Substitutions at the interface between a nanobody and a lysozyme

The target was a lysozyme from Pseudomonadota, possibly one domain of the full protein: MLPEKLLQLARRFEGLSLVPYICPAGVPTIGYGHTGRDVPAMGRIDRETAEAFLYIDMARAFVGAGKASPVLWTDEMKHAAIADFCFNLGVGRYRTSTLRRKGVDKGNWPRAAKELRRWVWGGGRRLPGLVRRREAEVALLLGNPAGGDSRSGGRQDG

The starting design was a nanobody of 123 residues: QVQLQESGGGLVQAGGSLRLSCTASGRTFSRYSMGWFRQAPGKDREFVAAISSNGVTTDNAGSVKGRFTISRDNAKNTVYLQMNSLKPEDTAVYYCAAAYGRFYKSVEMWDYWGQGTQVTVSS

Co-folded model of the target and the binder:
């Protein structure tokens, strides 16, 4: 079963369309960023169908992340953070990244958070939309430890 | 850094037309997808229309399909929203937005925003 936090994160950042549209890459798209041959040419889907597409898409990203980094199967929230990264930017980019090699595969979660925060550039510019999404992934990756709050936004962080 | 400035808002009678313009600063306008969002009083900001960086692909919200047309002129760093057959429910503050490369339906994925221009449709 997929973590609900992964589905919530994807809904937040993809947004919902119950009617088909063409994304900028020319690809038919519907629901929460769903693409593929099952996107209808016309008409609309209901909300249940959009959720089913989301679940299938996130399951693929979740499995892809876990295959690339088996350590993720031991921590559902960290796995979810990396799955959103893989859905947003591609599992291929994850596989070849220092995020994977120096952070996730080493169990070095502070380094993994630092590496995630680097994935915010397009056209030589730091993109606020990507910054917001990477920070949401970092919050999920680092989680709240038992008995305390570890979020940097809510506490003195040095 | 991209700065966006909307113009062309105002008061119009139902059934009328209005054309919004949004000019952008910066030499890289042609690399951004552009969009229009609107926010009616007491409601969340909602997607209206978007156009790809090269102008080939457009998308409109279902509620405005067939009535609103988005276009762009990369030589003038300007995006337009032609609004026809206006209805009172189109009354809102209209915002221009820019997103590098791919665009999303989620407001949170758009990188730069204008200050907004008021459109009021009277019956």
């Amino acid at each position: 079963m997929l973590p609900e936090k992964l589905l919530q994160l994807a809904r937040r950042f993809e947004g919902l369309s119950l009617v088909p549209y063409i994304c900028p890459a020319g690809v038919p798209t519907i629901g929460y960023g769903h693409t593929g041959r099952d996107v209808p040419a016309m008409g609309r889907i209901d909300r249940e169908t959009a959720e089913a597409f989301l679940y299938i898409d996130m399951a693929r990203a979740f499995v892809g992340a876990g295959k690339a980094s088996p350590v993720l199967w031991t921590d559902e929230m960290k796995h979810a953070a990396i799955a959103d990264f893989c859905f947003n930017l591609g599992v291929g980019r994850y596989r070849t990244s220092t995020l994977r090699r120096k952070g996730v595969d080493k169990g070095n979660w502070p380094r993994a958070a630092k590496e995630l925060r680097r994935w915010v550039w397009g056209g030589g510019r730091r993109l606020p939309g990507l910054v917001r999404r990477r920070e949401a992934e970092v919050a999920l990756l680092l989680g709240n430890p038992a008995g305390g709050d570890s979020r940097s936004g809510g506490r003195q962080d040095g | 850094q991209v700065q966006l400035q909307e113009s062309g808002g105002g008061l119009v009678q139902a059934g009328g037309s209005l054309r919004l313009s949004c000019t952008a600063s910066g030499r890289t306008f042609s690399r951004y997808s552009m969009g229009w969002f609107r926010q009616a009083p007491g409601k969340d900001r909602e997607f209206v229309a978007a156009i790809s960086s090269n102008g080939v692909t457009t998308d409109n919200a279902g509620s405005v399909k067939g009535r609103f047309t988005i276009s762009r002129d990369n030589a003038k760093n300007t995006v337009y929203l032609q609004m026809n057959s206006l209805k009172p429910e189109d009354t809102a503050v209209y915002y221009c937005a820019a997103a590098y490369g791919r665009f999303y339906k989620s407001v949170e994925m758009w990188d730069y925003w204008g200050q907004g221009t008021q459109v009021t449709v009277s019956s």

The nanobody sat with its CDR3 spread over the target's Arg12 to Ser17 segment, Asn88, and the loop and helix from Gly122 to Arg133. Its CDR2 rested on target Tyr21, Ile22 and Pro24. Residues are numbered sequentially along each chain, without an antibody scheme. All structures and binding changes here were computed, and none was observed experimentally. Each variant was built on the best design so far, called the working design, and compared with it.

The first variant changed binder Thr57 to Val and Lys105 to Tyr. Thr57 had rested on target Ile22, while Lys105 had lain along Gly15, Ser17 and Tyr21, hydrogen bonding to Ser17 and, backbone to backbone, to Glu14. The predicted effect on binding was strongly negative. No reliable pose emerged, and neither substitution could be singled out.

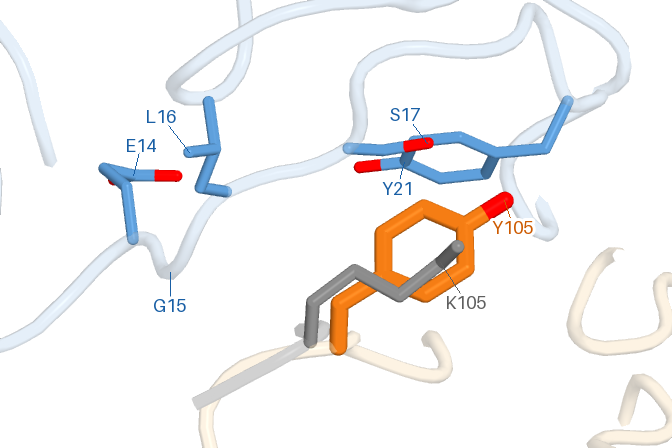
Lys105 to Tyr, overlaid on the earlier pose near target Glu14, Ser17 and Tyr21, with the old side chain gray, the new one orange and target residues blue. In every panel, a dashed line is a polar contact in that particular model; the text goes by what most predictions agree on, which may be fewer bonds.

Binder Asp111, which lay against target Leu127 and Pro128 and hydrogen bonded to the Gly129 backbone, was changed to Ile. This was likely a large setback. The complex could not be modelled with confidence. A carboxylate can accept hydrogen bonds from backbone amides at the start of a helix, which isoleucine cannot do.

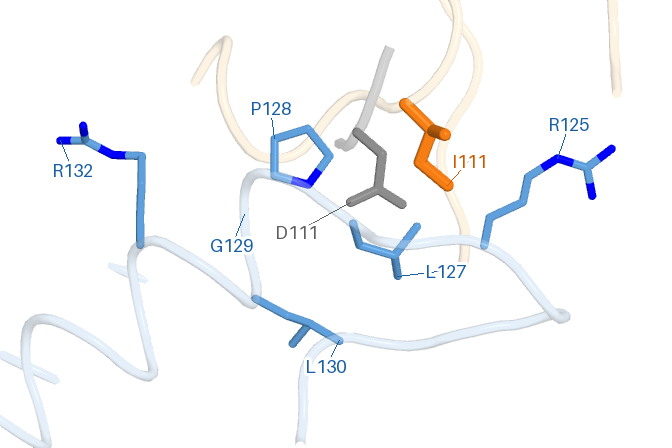
Asp111 to Ile beside target Leu127, Pro128 and Gly129.

Binder Arg102, the salt-bridge partner of target Glu14, became Ile. Carrying this substitution, the nanobody was predicted to bind worse than the working design. The isoleucine settled on target Pro24, and binder Lys105 lost touch with Gly15. The new nonpolar contact apparently did not repay the lost charge pair.

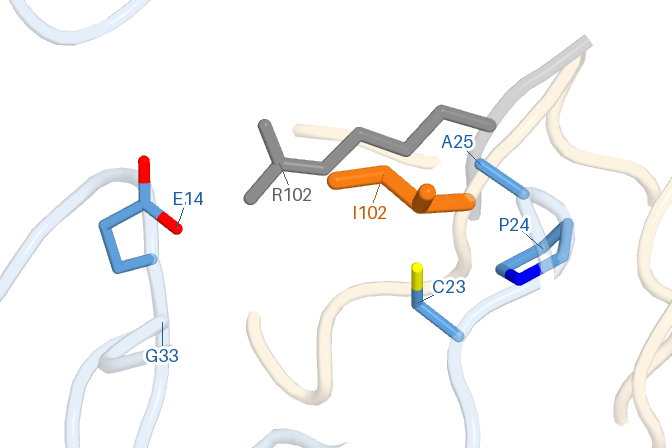
Arg102 to Ile near target Glu14 and Pro24.

Phe103 to Ile replaced a binder ring that rested on target Tyr21 and Pro24. Against the target, this variant performed far worse in the prediction. Its position was left uncertain. Both side chains are hydrophobic, so the site probably needed the broad, flat face of the ring.

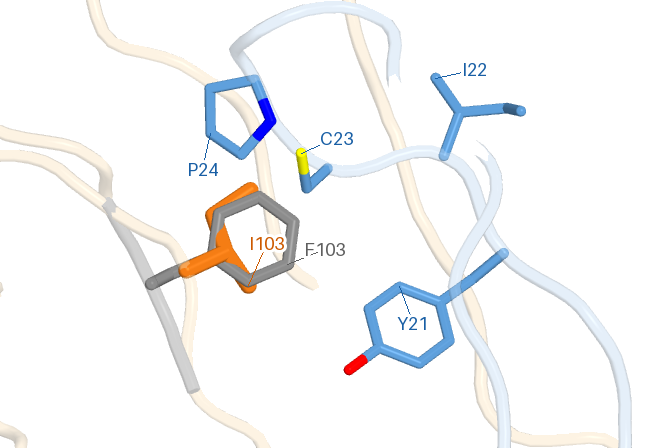
Phe103 to Ile beside target Tyr21 and Pro24.

Binder Glu108 was changed to Leu. It had packed against target Arg12 and Phe13, formed a salt bridge with Arg12, and hydrogen bonded through its backbone to Arg132. Versus the working design, the variant was probably the stronger binder, and it was carried forward. Leucine kept everything except the salt bridge. An exposed ion pair competes with water, and covering Phe13 and the aliphatic stem of Arg12 may have been worth more.

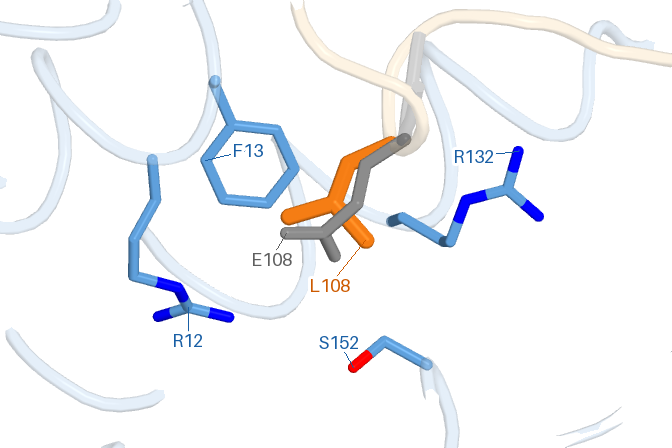
Glu108 to Leu among target Arg12, Phe13 and Arg132.

The next variant combined Ser33 to Met, at a CDR1 position that only grazed target Pro24, with Asp59 to Leu, at a CDR2 position resting on Tyr21. Under these substitutions, the interface was predicted to become stronger, and both joined the working design. Met33 still only grazed Pro24, and Leu59 stayed on Tyr21. Elsewhere, binder Tyr32 gained a hydrogen bond to target Arg125, Thr57 reached Pro24, and Phe103 reached Cys23. Leucine plausibly suited an aromatic neighbor better than aspartate did, but the credit could not be divided.

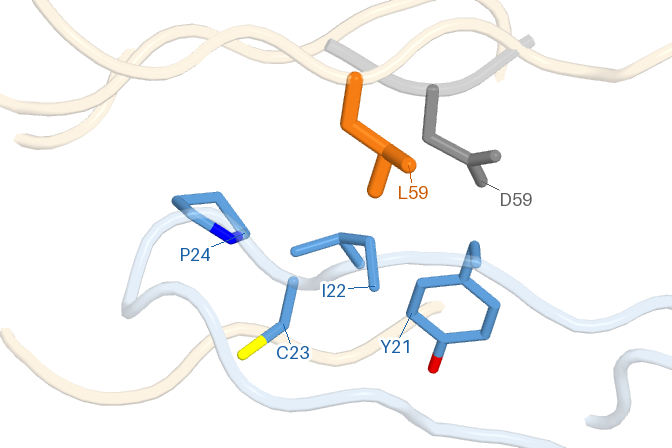
Asp59 to Leu next to target Tyr21 and Ile22.

Ser106 to Arg was paired with Tyr112 to Arg. Binder Ser106 had nestled against target Phe13 and Glu14, hydrogen bonding to the backbones of Arg12 and Glu14, and Tyr112 had touched Pro128. The computed effect on binding was sharply negative. No dependable complex was obtained. Crowding at 106 or added positive charge near the target's arginines could have been responsible.

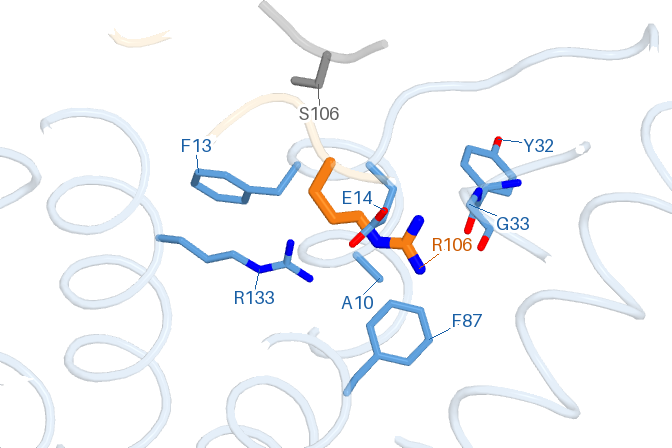
Ser106 to Arg, overlaid on the earlier pose near target Phe13, Glu14 and Arg133.

Lys105 to Ile came together with the reversal of Leu108 to Glu. The binder's lysine had touched target Gly15, Ser17 and Tyr21 and shared a backbone hydrogen bond with Glu14, and the leucine had covered Arg12 and Phe13. The pair was likely a major setback. Ile105 packed against Leu16, Ser17 and Tyr21, and Glu108 regained its salt bridge, but binder residues 105 and 106 both lost their backbone bonds to Glu14. That loss may have added to the cost of undoing an earlier gain.

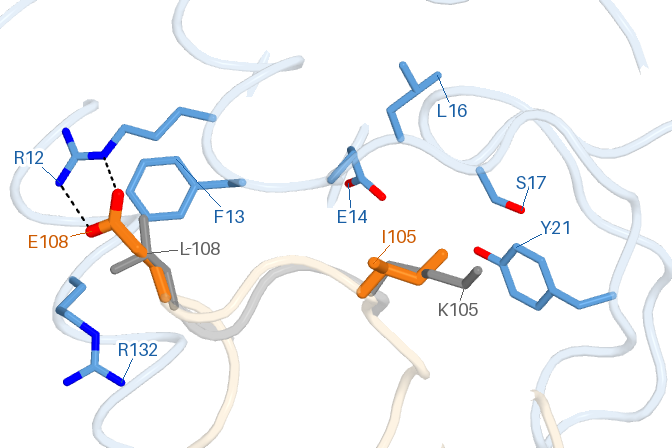
Lys105 to Ile and Leu108 to Glu, with target Arg12, Phe13, Glu14 and Tyr21.

Another variant changed binder Leu108 to Pro and Asp111 to Ser, altering the residues that met target Arg12, Phe13 and Arg132, and Leu127 to Gly129, respectively. With both, the nanobody was expected to bind far worse than the working design. It could not be placed reliably. Proline restricts the backbone and serine lacks aspartate's charge and reach, so either might have done the damage.

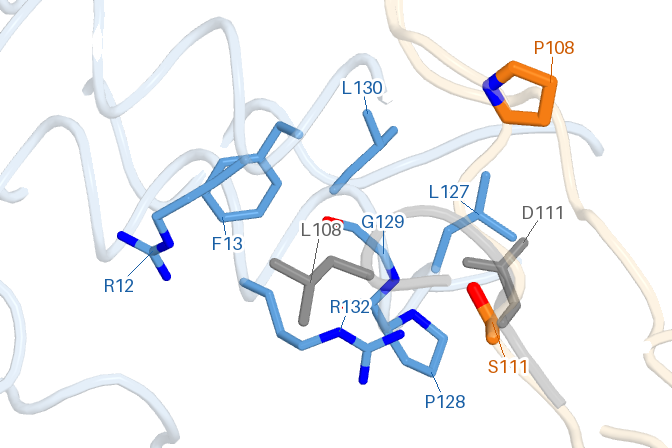
Leu108 to Pro and Asp111 to Ser, overlaid on the earlier pose near target Phe13, Gly129 and Arg132.

Leu59 to Val was tried with Tyr104 to Asn. Binder Leu59 had rested on target Tyr21, and Tyr104 had lain against Glu14 and hydrogen bonded to Asn88. In the model, this variant performed far worse than the working design. Val59 still touched Tyr21. Asn104 bonded to the Phe13 and Glu14 backbones instead of Asn88, while binder residues 105 and 106 lost their backbone bonds to Glu14. The shorter side chain may have distorted the loop, although valine could also have contributed.

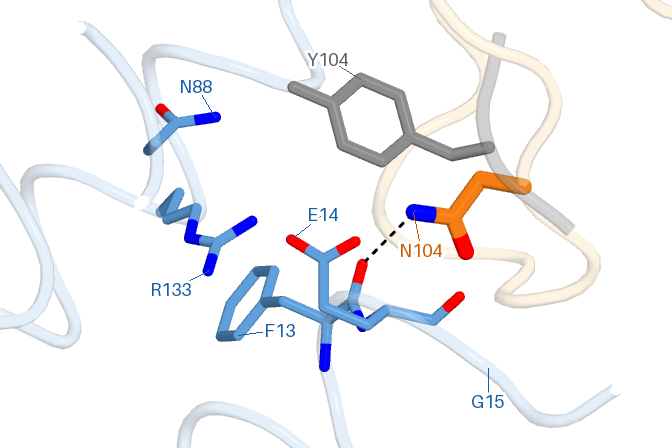
Tyr104 to Asn near target Phe13, Glu14 and Asn88.

Binder Arg102, still paired with target Glu14, was then changed to Asn. The variant was probably a much weaker binder than the working design. It yielded no trustworthy pose. Together with the isoleucine result, this suggested that Glu14 needed a long, positive partner, and that polarity alone was insufficient.

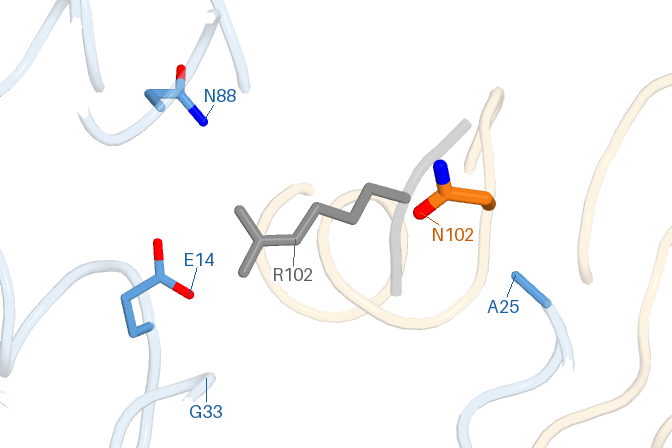
Arg102 to Asn, overlaid on the earlier pose near target Glu14 and Gly33.

Lys105 to Thr shortened the binder side chain lying along target Gly15, Ser17 and Tyr21. The interface was computed to become stronger, and the substitution entered the working design. Thr105 gave up Ser17 and Tyr21, but kept Gly15 and the backbone bond to Glu14, and added a hydrogen bond to the Leu16 backbone. Binder Ser106 lost its Glu14 contacts, and Thr57 shifted from Pro24 to Ile22. A compact hydroxyl-bearing residue probably suited this exposed backbone, offering a bond that an isoleucine side chain could not make.

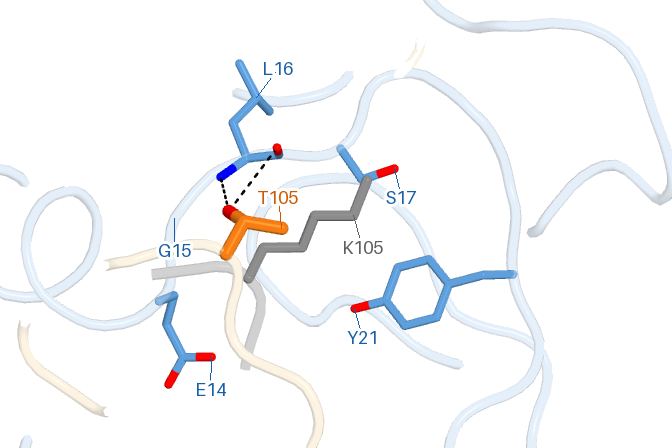
Lys105 to Thr beside target Glu14, Gly15 and Leu16.

Binder Leu59, on target Tyr21, was changed to Tyr. The predicted effect on binding was negative. The tyrosine touched Tyr21 and Ile22 and hydrogen bonded to the Ile22 backbone, but binder Ser52 lost Pro24, Thr57 lost Ile22, and Phe103 lost Cys23. The larger ring seemed to gain its contacts at its neighbors' expense.

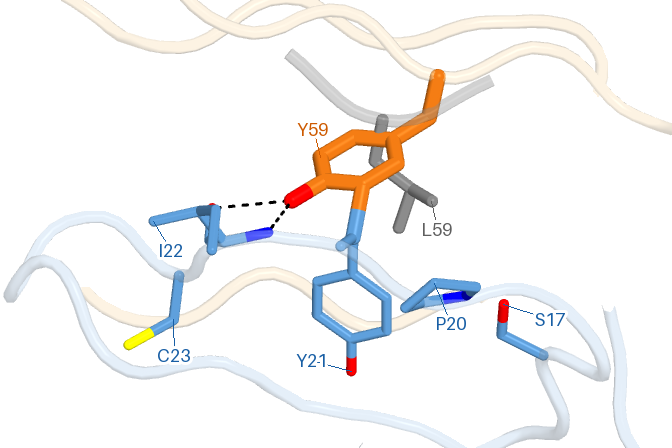
Leu59 to Tyr beside target Tyr21, Ile22 and Cys23.

Asp111 to Met replaced the binder carboxylate that sat by target Leu127 and Pro128 and bonded to the Gly129 backbone. This was likely a severe setback. The pose was again unresolved. Flexible methionine did no more to preserve it than branched isoleucine had, which pointed to the missing carboxylate as the cause.

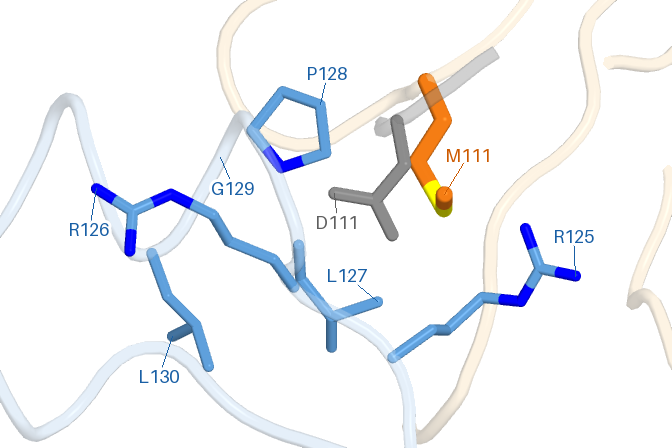
Asp111 to Met near target Leu127, Pro128 and Gly129.

Binder Ser106, which touched target Phe13 and hydrogen bonded to the Arg12 backbone, became Pro. Carrying it, the nanobody was predicted to bind much worse than the working design. No convincing placement was found. Proline has neither a hydroxyl nor a backbone NH to donate, and its ring may have bent the loop.

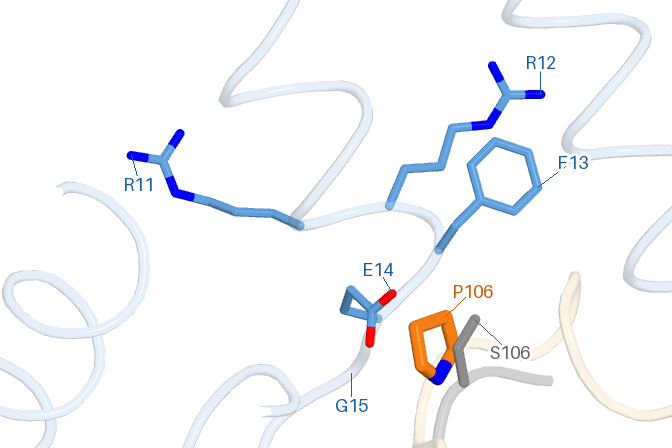
Ser106 to Pro beside target Arg12, Phe13 and Glu14.

Arg102 to Ile was combined with Ser106 to Tyr, changing the binder's partners for target Glu14 and for Arg12 and Phe13. Against the target, the modelled variant performed far worse than the working design. It had no reliable pose. Ile102 alone had been less harmful in an earlier background, so bulk at 106 probably added to the damage.

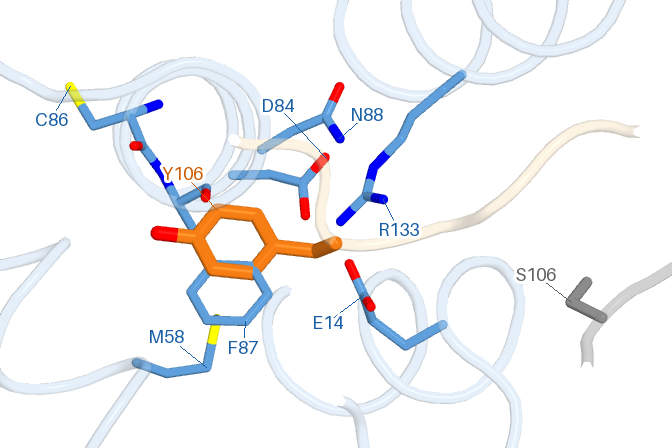
Ser106 to Tyr, overlaid on the earlier pose near target Glu14, Phe87 and Asn88.

Tyr104 to Ala trimmed the binder ring that lay on target Glu14 and bonded to Asn88. Versus the working design, this was probably a far weaker binder. Alanine still touched Glu14 but made no bond to Asn88, while binder Ser52 lost Pro24 and Thr105 lost Gly15. As with asparagine, a short side chain apparently could not anchor the loop.

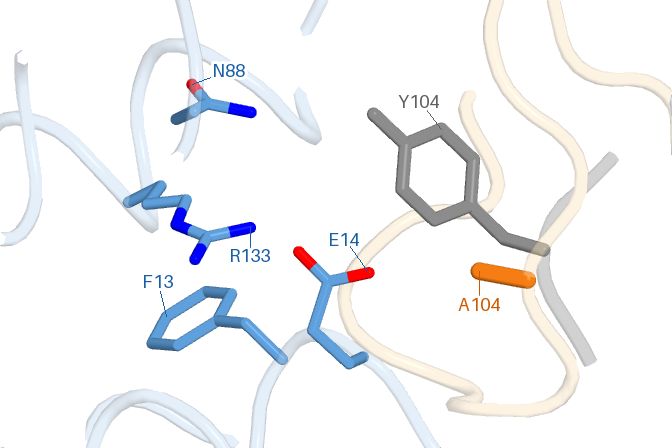
Tyr104 to Ala near target Glu14 and Asn88.

The best design overall carried Ser33 to Met, Asp59 to Leu, Lys105 to Thr and Glu108 to Leu. It was predicted to bind far better than the start, with a confidently modelled interface. Its sequence was: QVQLQESGGGLVQAGGSLRLSCTASGRTFSRYMMGWFRQAPGKDREFVAAISSNGVTTLNAGSVKGRFTISRDNAKNTVYLQMNSLKPEDTAVYYCAAAYGRFYTSVLMWDYWGQGTQVTVSS

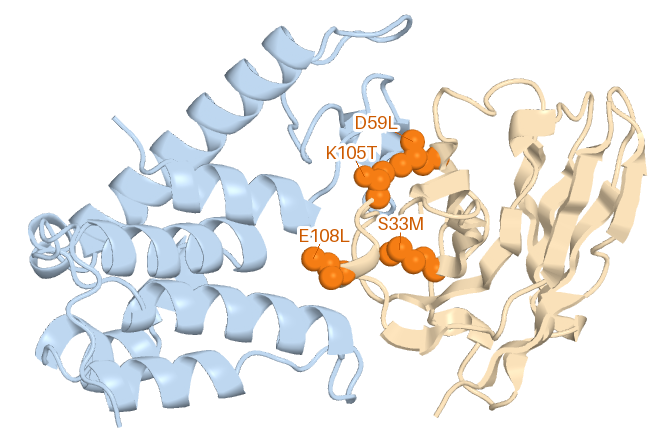
The final complex, with the target pale blue, the binder pale orange and the side chains that differ from the start as orange spheres.

For this target, the predictions favored an interface carried by CDR3, with Arg102 paired to target Glu14, Phe103 spread over Tyr21 to Pro24, Tyr104 reaching Asn88, and Asp111 bonded to the Gly129 backbone. They favored small hydroxyl-bearing residues at binder positions 105 and 106, facing the target backbone from Arg12 to Leu16. Leucine was preferred at 108, over Arg12 and Phe13, and less certainly at 59, on Tyr21, where it had arrived with Met33. They argued against removing the charge at 102 or 111, shrinking the rings at 103 and 104, putting proline or probably any bulky residue at 106, and crowding CDR2 with tyrosine at 59.